# Nanobody edits at an interface with ribonuclease P protein component

The target is the ribonuclease P protein component from Chloroflexota.

Target sequence: MRRELRLRRPQDFQRLRREGRVYRRPGLLLSIAPNDLSHNRYGIIVGKRIGNAVQRNRLRRQLRAVLTTFHPQLEPGLDMVWIVQKPLKGQPYPVIVRTVNDLLLQAGLVDGTVIP

Starting nanobody (numbered sequentially, not by an antibody scheme): QVQLAESGGGLVQPGGSLRLSCSASGGSVEFYKRGWYRQAPGKQRELVASIGYFGSSDTNYADSVKGRFTISRDNVEKRVYLEMNNLKPEDTAVYYCNARRGSSEYWGQGTQVTVSS

Here is the predicted structure of the unmutated complex.
Amino acid sequence: MRRELRLRRPQDFQRLRREGRVYRRPGLLLSIAPNDLSHNRYGIIVGKRIGNAVQRNRLRRQLRAVLTTFHPQLEPGLDMVWIVQKPLKGQPYPVIVRTVNDLLLQAGLVDGTVIP
Amino acid sequence: QVQLAESGGGLVQPGGSLRLSCSASGGSVEFYKRGWYRQAPGKQRELVASIGYFGSSDTNYADSVKGRFTISRDNVEKRVYLEMNNLKPEDTAVYYCNARRGSSEYWGQGTQVTVSS
């Protein structure tokens, strides 16, 4: 995922925590707020309670790969923070894809035909 | 793609009231800032009122309409309203609703409001 599409500043994560609209599925939360940019930005939080460093980095890589697949199909102008919860740990990649798609659908960002 | 449609325009006498409605379809319209603009013949389109995205209480009004007009939004029904009270002949214009997020901006086709005795 390109560097400009990543949400990285701690203050941006704090803003999404305070002001974001939150959507929930088992294993994953999504917080969304508008930005003033011409593109979306994606942040990923995998807390230390989810697993060791290897397990957390694997989940980050998997989630980034999924988000890269959806990115071209999403309208610009949103910051999104994706917060991993324990039920996602150990799930196969297709389950991660479906969980992301279900959250995007719940948020009205996709129409249910986006899954590759 | 957001699609917008205005309704509620018409002819009204000075001092009267109208309520404009803007319906929206497509996408996550709740993440857009919404507004009403107007354009009188021979004049530039001007902001009348704006309201922030979902859950925001941020509203802005043109000085010429403060205290008389009220913008509101209903995210469940995907509608934005403009309540116009104490209407004056200078409020005569085509009124357009707007949705804006980042570099994306969408407009309705407009509804005519005419204030005439």

All structures and outcomes here are computed predictions, and none has been measured in the laboratory.

## CDR1 and its neighboring loops

Step 1. Under S28L, the interface is predicted to become weaker than that of the starting design, which remains the reference. In CDR1, S28 forms a backbone-to-backbone hydrogen bond with target G108. Leucine retains the necessary backbone atoms, so its bulk may be the difficulty, but the variant has no reliable pose in which to check this.

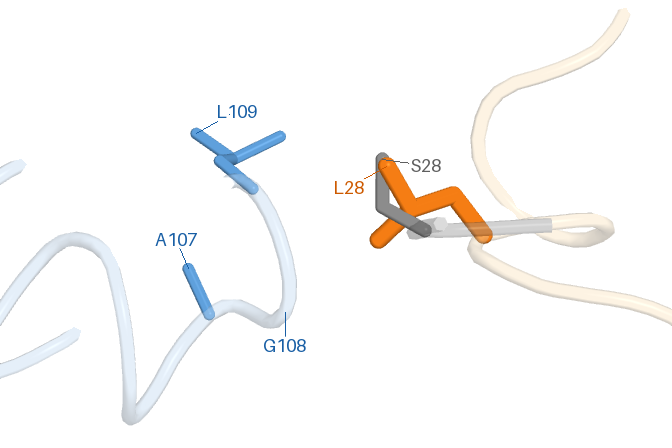
S28L near target A107, G108 and L109, with the old side chain in gray, the new one in orange and target residues in blue. Dashes in these pictures mark polar contacts in a single prediction; some don't hold up in repeat predictions, and the text doesn't count them.

Step 2. F31N is evaluated for its effect on binding, and the prediction is strongly unfavorable. The F31 ring in CDR1 lies against target R21, Y23, I32, P34 and L78, a largely nonpolar patch on the strands. The variant cannot be placed with confidence, but a small polar amide is probably a poor cover for this surface.

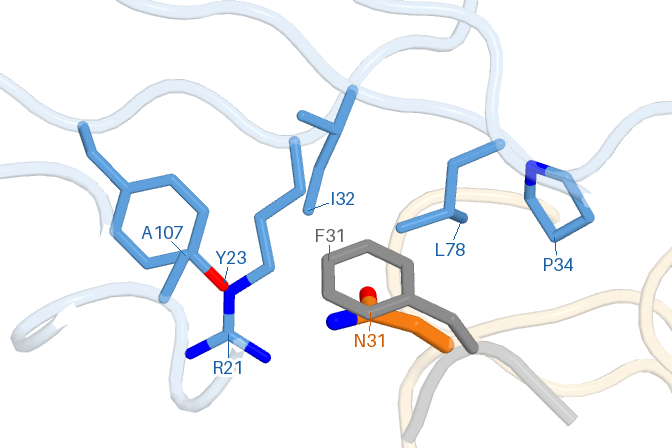
F31N with target R21, Y23, I32, P34 and L78.

Step 3. Relative to the reference, S28I/F54E/G102L makes the nanobody a much poorer predicted binder. The edits span all three CDRs: S28 bonds to target G108, F54 rests on target R21, and G102 grazes target N35, D36, L37 and G77. Although glutamate could in principle pair with that arginine, no dependable pose emerges, and the loss cannot be assigned to one edit.

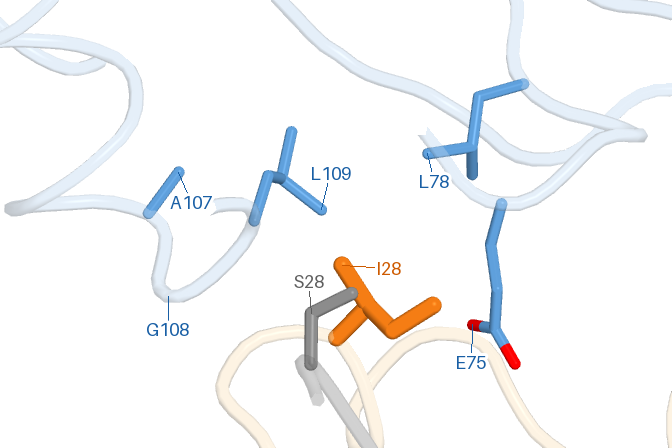
S28I beside target E75, L78, G108 and L109.

Step 4. The binder is changed by G27Y/Y106N, and the predicted result is impaired binding. G27 in CDR1 only brushes target G108, while Y106 in CDR3 hydrogen-bonds to target E75. Asparagine may be too short to preserve that bond, or tyrosine may fit poorly at 27. The placement of the variant is uncertain, and the starting design is kept.

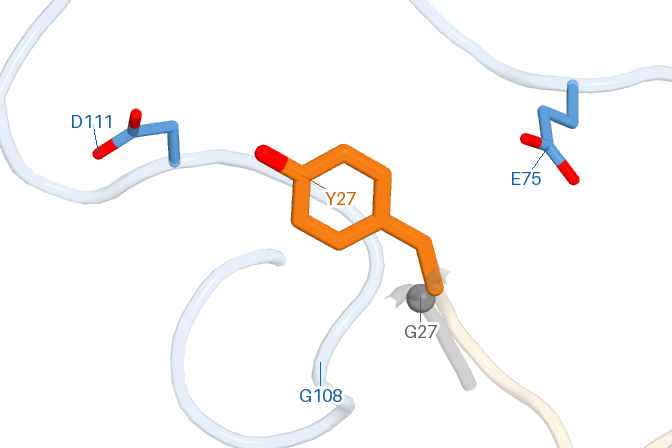
G27Y near target E75, G108 and D111.

## CDR3 and CDR2 around target P34

Step 5. The R101L variant is predicted to bind better than the reference and replaces it. In CDR3, R101 forms a salt bridge with target E75, hydrogen-bonds to the backbone of target E75 and P76, and lies over target G77 and L78. Leucine gives up the polar contacts, keeps the packing and extends it to target P34. Elsewhere, binder Y53 gains a hydrogen bond to target E19, and binder Q1 loses its backbone bond to target E75. A compact nonpolar group appears to be worth more here than a charge pair.

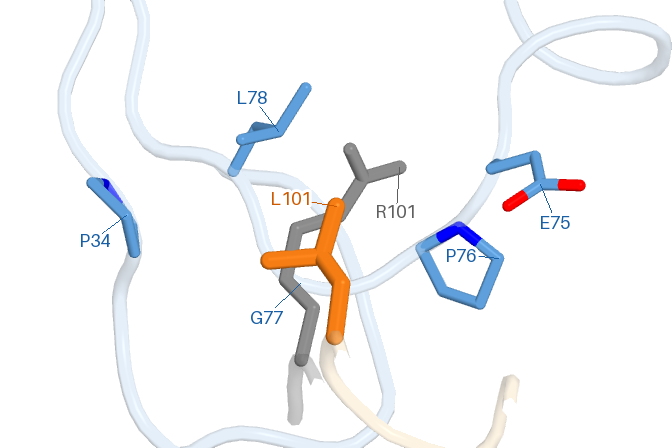
R101L with target P34, E75, P76, G77 and L78.

Step 6. Under Y53F/F54L, the modelled interface becomes much stronger, and both CDR2 edits are carried forward. Y53 touches target P34 and hydrogen-bonds to target E19; without the hydroxyl, F53 lies against target R21, A33 and P34. At position 54, contact shifts from target G20 and R21 to target E19. The ring at 53 may settle more fully onto the strands, although the contributions of the two edits are not separated.

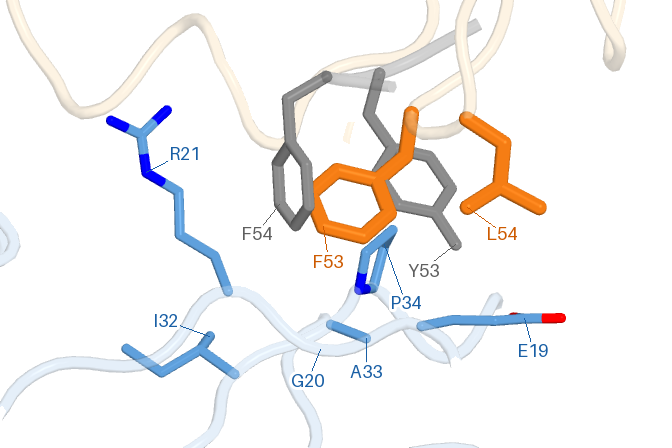
Y53F/F54L with target E19, G20, R21, A33 and P34.

## CDR1 against the target strands and E75

Step 7. F31L is assessed next, and the predicted effect on binding is strongly unfavorable. In the reference, F31 contacts target Y23, I32, L78 and L109, whereas leucine reaches only I32 and L78. Binder L101 also loses its packing against target G77. Together with F31N, this suggests that the site needs the breadth of an aromatic ring and that hydrophobicity alone is insufficient.

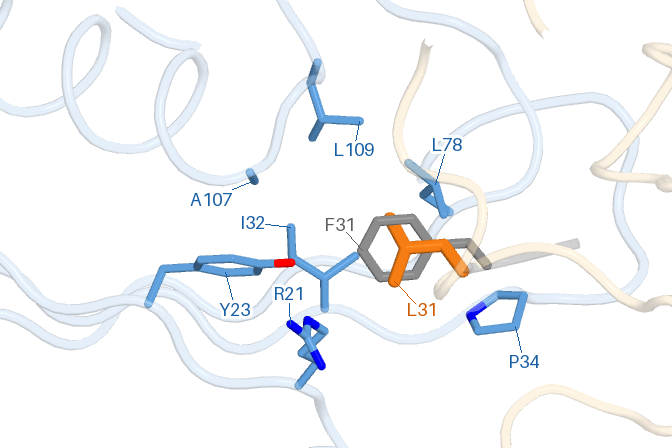
F31L with target Y23, I32, L78 and L109.

Step 8. Compared with the reference, E30S/F31L/L54F gives a far poorer predicted binder. It removes E30, which forms a salt bridge with target R21 and a hydrogen bond with target Y23, and replaces L54 beside target E19. No trustworthy pose is obtained. F31L is costly by itself, so the result says little about the other two edits.

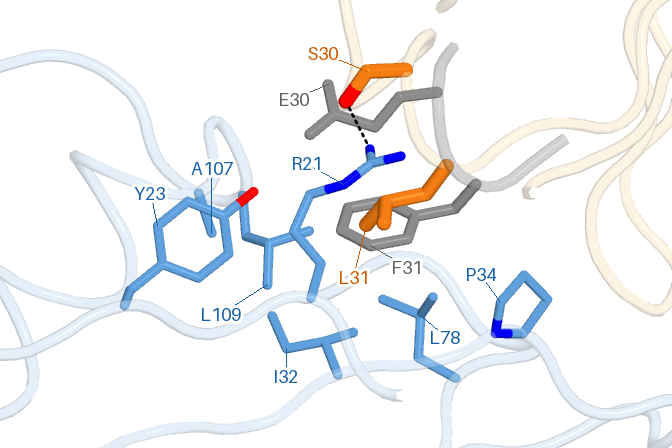
E30S and F31L near target R21, Y23, I32 and L78.

Step 9. The binder is changed by Y32K, with essentially no net effect on predicted binding. Y32 in CDR1 rests against target E75 and hydrogen-bonds to it. Lysine substitutes a salt bridge, and binder Y106 gains a hydrogen bond to the same glutamate. One polar arrangement seems to serve about as well as the other, and Y32 is retained.

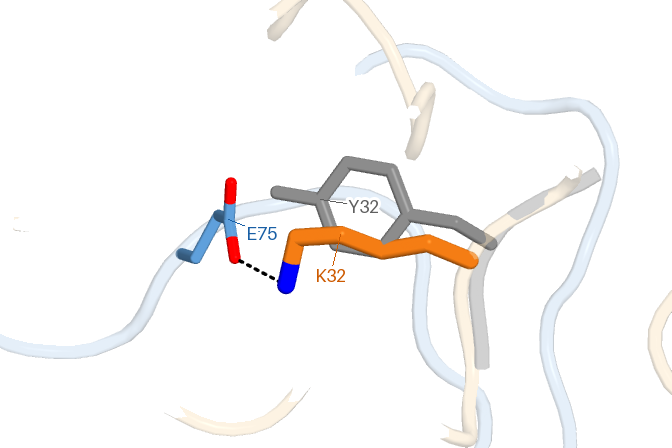
Y32K beside target E75.

Step 10. The E30H variant is predicted to bind about as well as the reference, which is unchanged. Histidine keeps the packing on target R21 and the hydrogen bond to target Y23 but lacks the salt bridge to R21. Binder S28 gains a hydrogen bond to target E75. A negative charge at 30 therefore appears dispensable when other contacts persist.

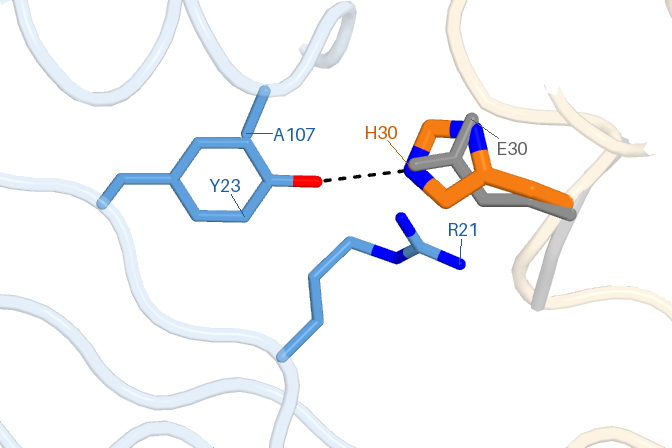
E30H with target R21, Y23 and A107.

## CDR2 and the flanks of the interface

Step 11. Under F53L, the interface is expected to become much weaker. F53 spans target R21, A33 and P34, and leucine holds only P34. Binder L54 also loses its contact with target E19, and new packing of binder F31 on target R21 does not compensate. As at 31, a flat ring seems to cover the strand surface better than a branched chain.

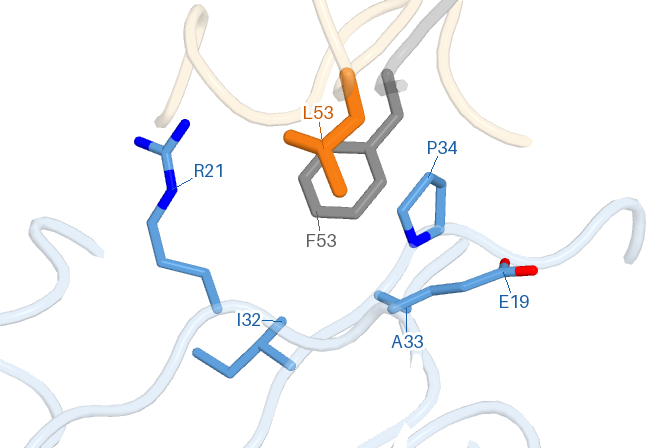
F53L with target E19, R21, A33 and P34.

Step 12. G27R/E30D/S103D is evaluated against the reference, and the prediction for binding is favorable, so all three edits are carried forward. G27 has no stable contact, whereas R27 forms a salt bridge with target D111, packs against target L109 and D111, and hydrogen-bonds to the backbone of target Q73.

The shorter D30 keeps the salt bridge to target R21 but loses the packing there and the bond to target Y23. In CDR3, S103 only skims target L37, while D103 rests on target S38. Binder S28 regains its backbone bond to target G108. The new contacts make R27 a plausible source of the gain, but this step does not isolate it.

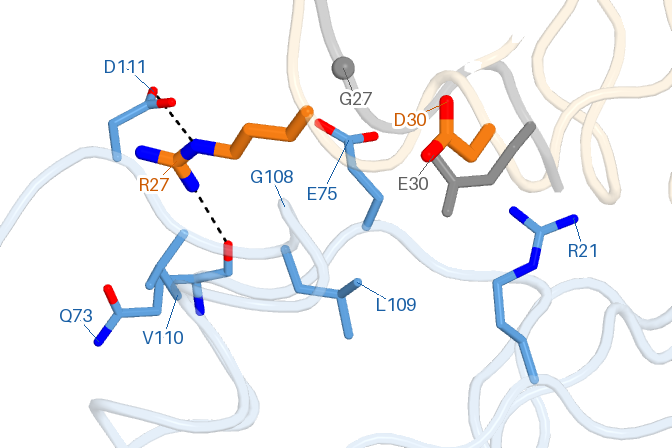
G27R and E30D with target R21, Q73, L109 and D111.

Step 13. Relative to the new reference, R27D/D30W/L54F makes the nanobody a much poorer predicted binder. The edits put an acid where R27 pairs with target D111, remove the partner of target R21, and enlarge the side chain next to target E19. Charge repulsion at 27 is a reasonable suspicion, but with three changes and no well-defined pose it remains unconfirmed.

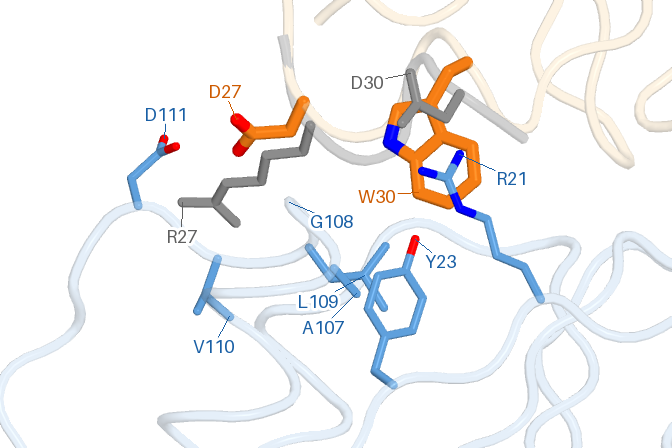
R27D and D30W near target R21, Y23, L109 and D111.

## The nonpolar center and the CDR3 edge

Step 14. The binder is changed by F53L/L101I, and a large impairment of binding is predicted. L53 only grazes target E19, R21, I32 and P34, while I101 keeps target G77 and L78 but loses P34. Both positions thus loosen around the same proline. New backbone bonds from binder G102 and D103 to target N35 and L37, respectively, do not offset the loss. Because F53L alone is very damaging, the cost of isoleucine is unknown.

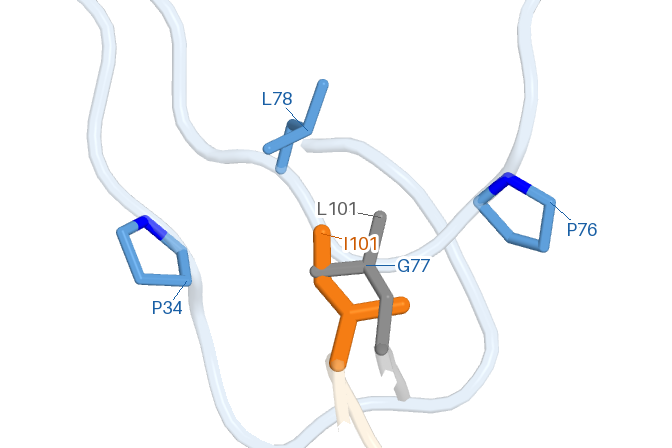
L101I with target P34, P76, G77 and L78.

Step 15. The F31L/D103L variant is predicted to bind far worse than the reference. L31 touches target R21, I32 and L78 but again misses Y23 and L109. Binder R27 shifts toward target G108, losing its bond to target Q73 and its packing on target D111. L103 adds target L37 to the contact with S38, and binder S28 and L54 gain hydrogen bonds. These additions apparently cannot replace the ring at 31.

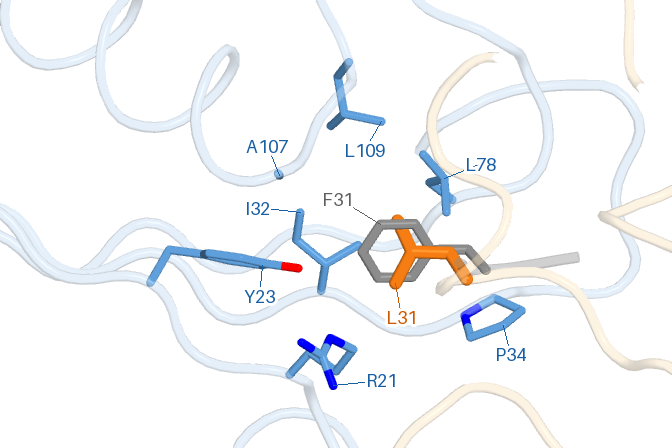
F31L with target R21, Y23, I32, L78 and L109.

Step 16. Under D103S, the predicted interface becomes neither appreciably stronger nor weaker, and D103 stays in the reference. Packing on target S38 fades to glancing contact with target L37 and S38, while binder F31 picks up target R21. This reversal suggests that S103D contributes little to the gain in step 12.

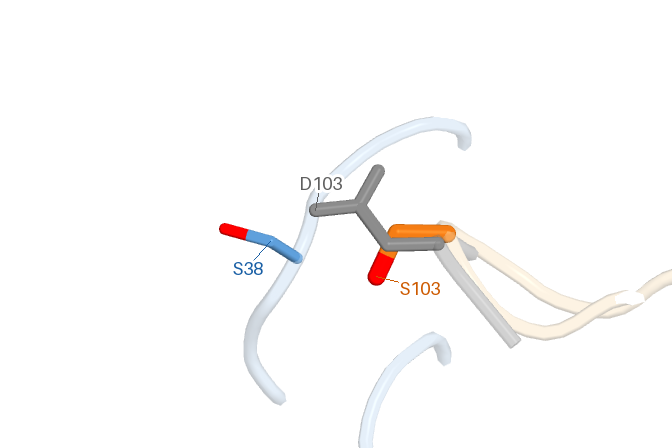
D103S beside target S38.

## CDR1 and CDR3 at the target loops

Step 17. R27Y/D30G is assessed for its effect on binding, and the prediction is strongly unfavorable. Tyrosine lies against target G108 in place of the arginine's contacts with target Q73, L109 and D111, and G30 scarcely reaches target R21. Both positions lose their salt bridges, and glycine may also loosen CDR1. The share of each edit is unresolved.

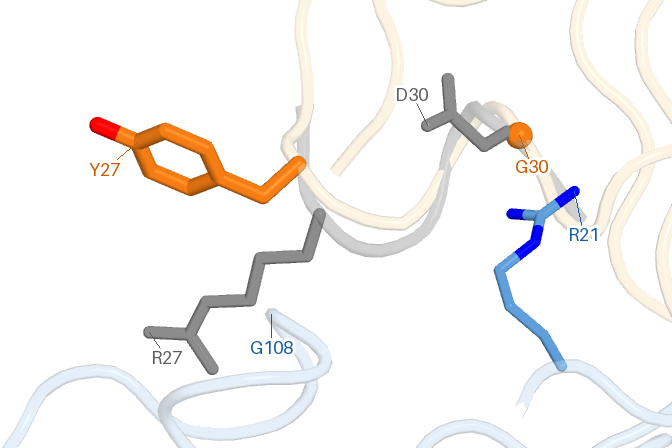
R27Y/D30G with target R21 and G108, the old binder laid onto the new pose.

Step 18. Compared with the reference, R27P yields a poorer predicted binder. Proline packs against target E75 and binder F31 gains target R21, but the contacts with target Q73, L109 and D111 disappear. This single edit supports a real contribution from arginine, although proline may also constrain the loop backbone.

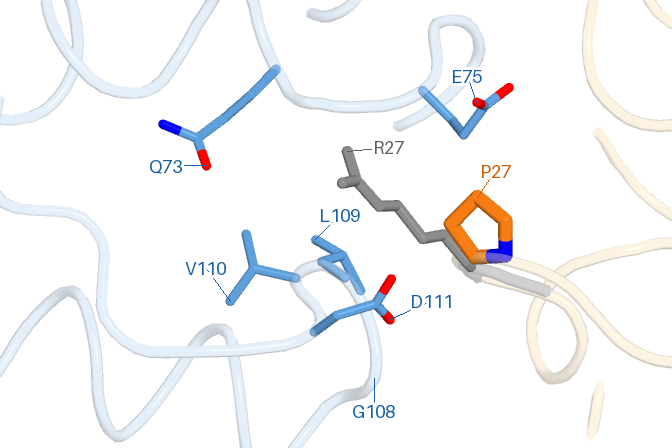
R27P with target Q73, E75, L109 and D111.

Step 19. The binder is changed by Y32N/L101Y/D103E, and what follows is a large predicted loss of binding. Y101 lies against target E75 and P76, leaving the P34, G77 and L78 surface that leucine covers. N32 loses the tyrosine's faint contact with target E75, and E103 only brushes target S38. Positions 32 and 103 tolerate the single edits tried, so a poor fit at 101 is the likeliest cause, though it is not isolated.

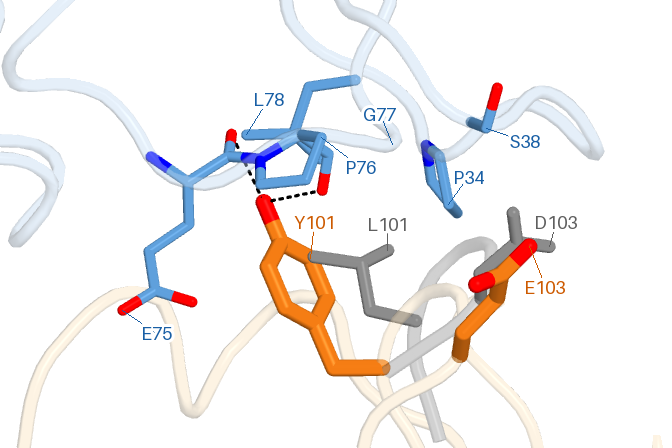
L101Y and D103E with target P34, S38, E75, P76, G77 and L78.

## The overall interface

The best design is the reference from step 12, carrying G27R/E30D/Y53F/F54L/R101L/S103D. It has a confidently modelled interface and is predicted to bind far better than the starting nanobody.

Final sequence: QVQLAESGGGLVQPGGSLRLSCSASGRSVDFYKRGWYRQAPGKQRELVASIGFLGSSDTNYADSVKGRFTISRDNVEKRVYLEMNNLKPEDTAVYYCNARLGDSEYWGQGTQVTVSS

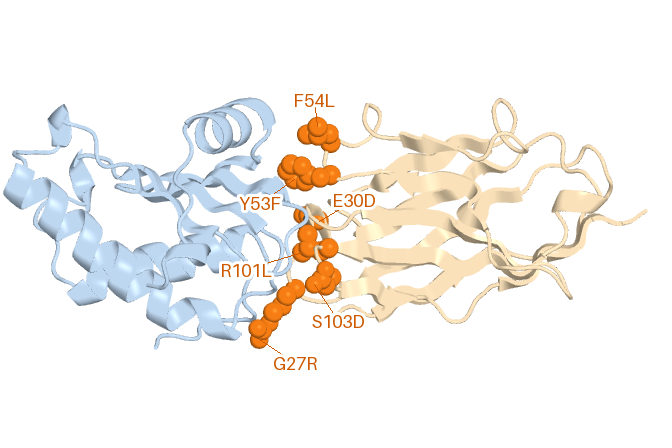
The whole final complex, with the target in pale blue, the binder in pale orange and side chains that differ from the start as orange spheres.

The predictions favor a nonpolar center built from three binder positions: phenylalanine at 31 over target Y23, I32, L78 and L109, phenylalanine at 53 over target R21, A33 and P34, and leucine at 101 over target P34, G77 and L78. Leucine at 54, beside target E19, accompanies F53 but is never tested alone.

At the rim, the predictions favor arginine at 27, reaching target D111 and the Q73 backbone, and the small serine at 28 next to target G108. Position 30 accepts an acid or histidine against target R21, position 32 accepts tyrosine or lysine near target E75, and position 103 accepts aspartate or serine.

The clearest changes to avoid are leucine or asparagine at 31 and leucine at 53, followed by leucine at 28, proline at 27 and a return to arginine at 101. In these models, extra contacts at the edges do not make up for lost aromatic packing on the target's strands.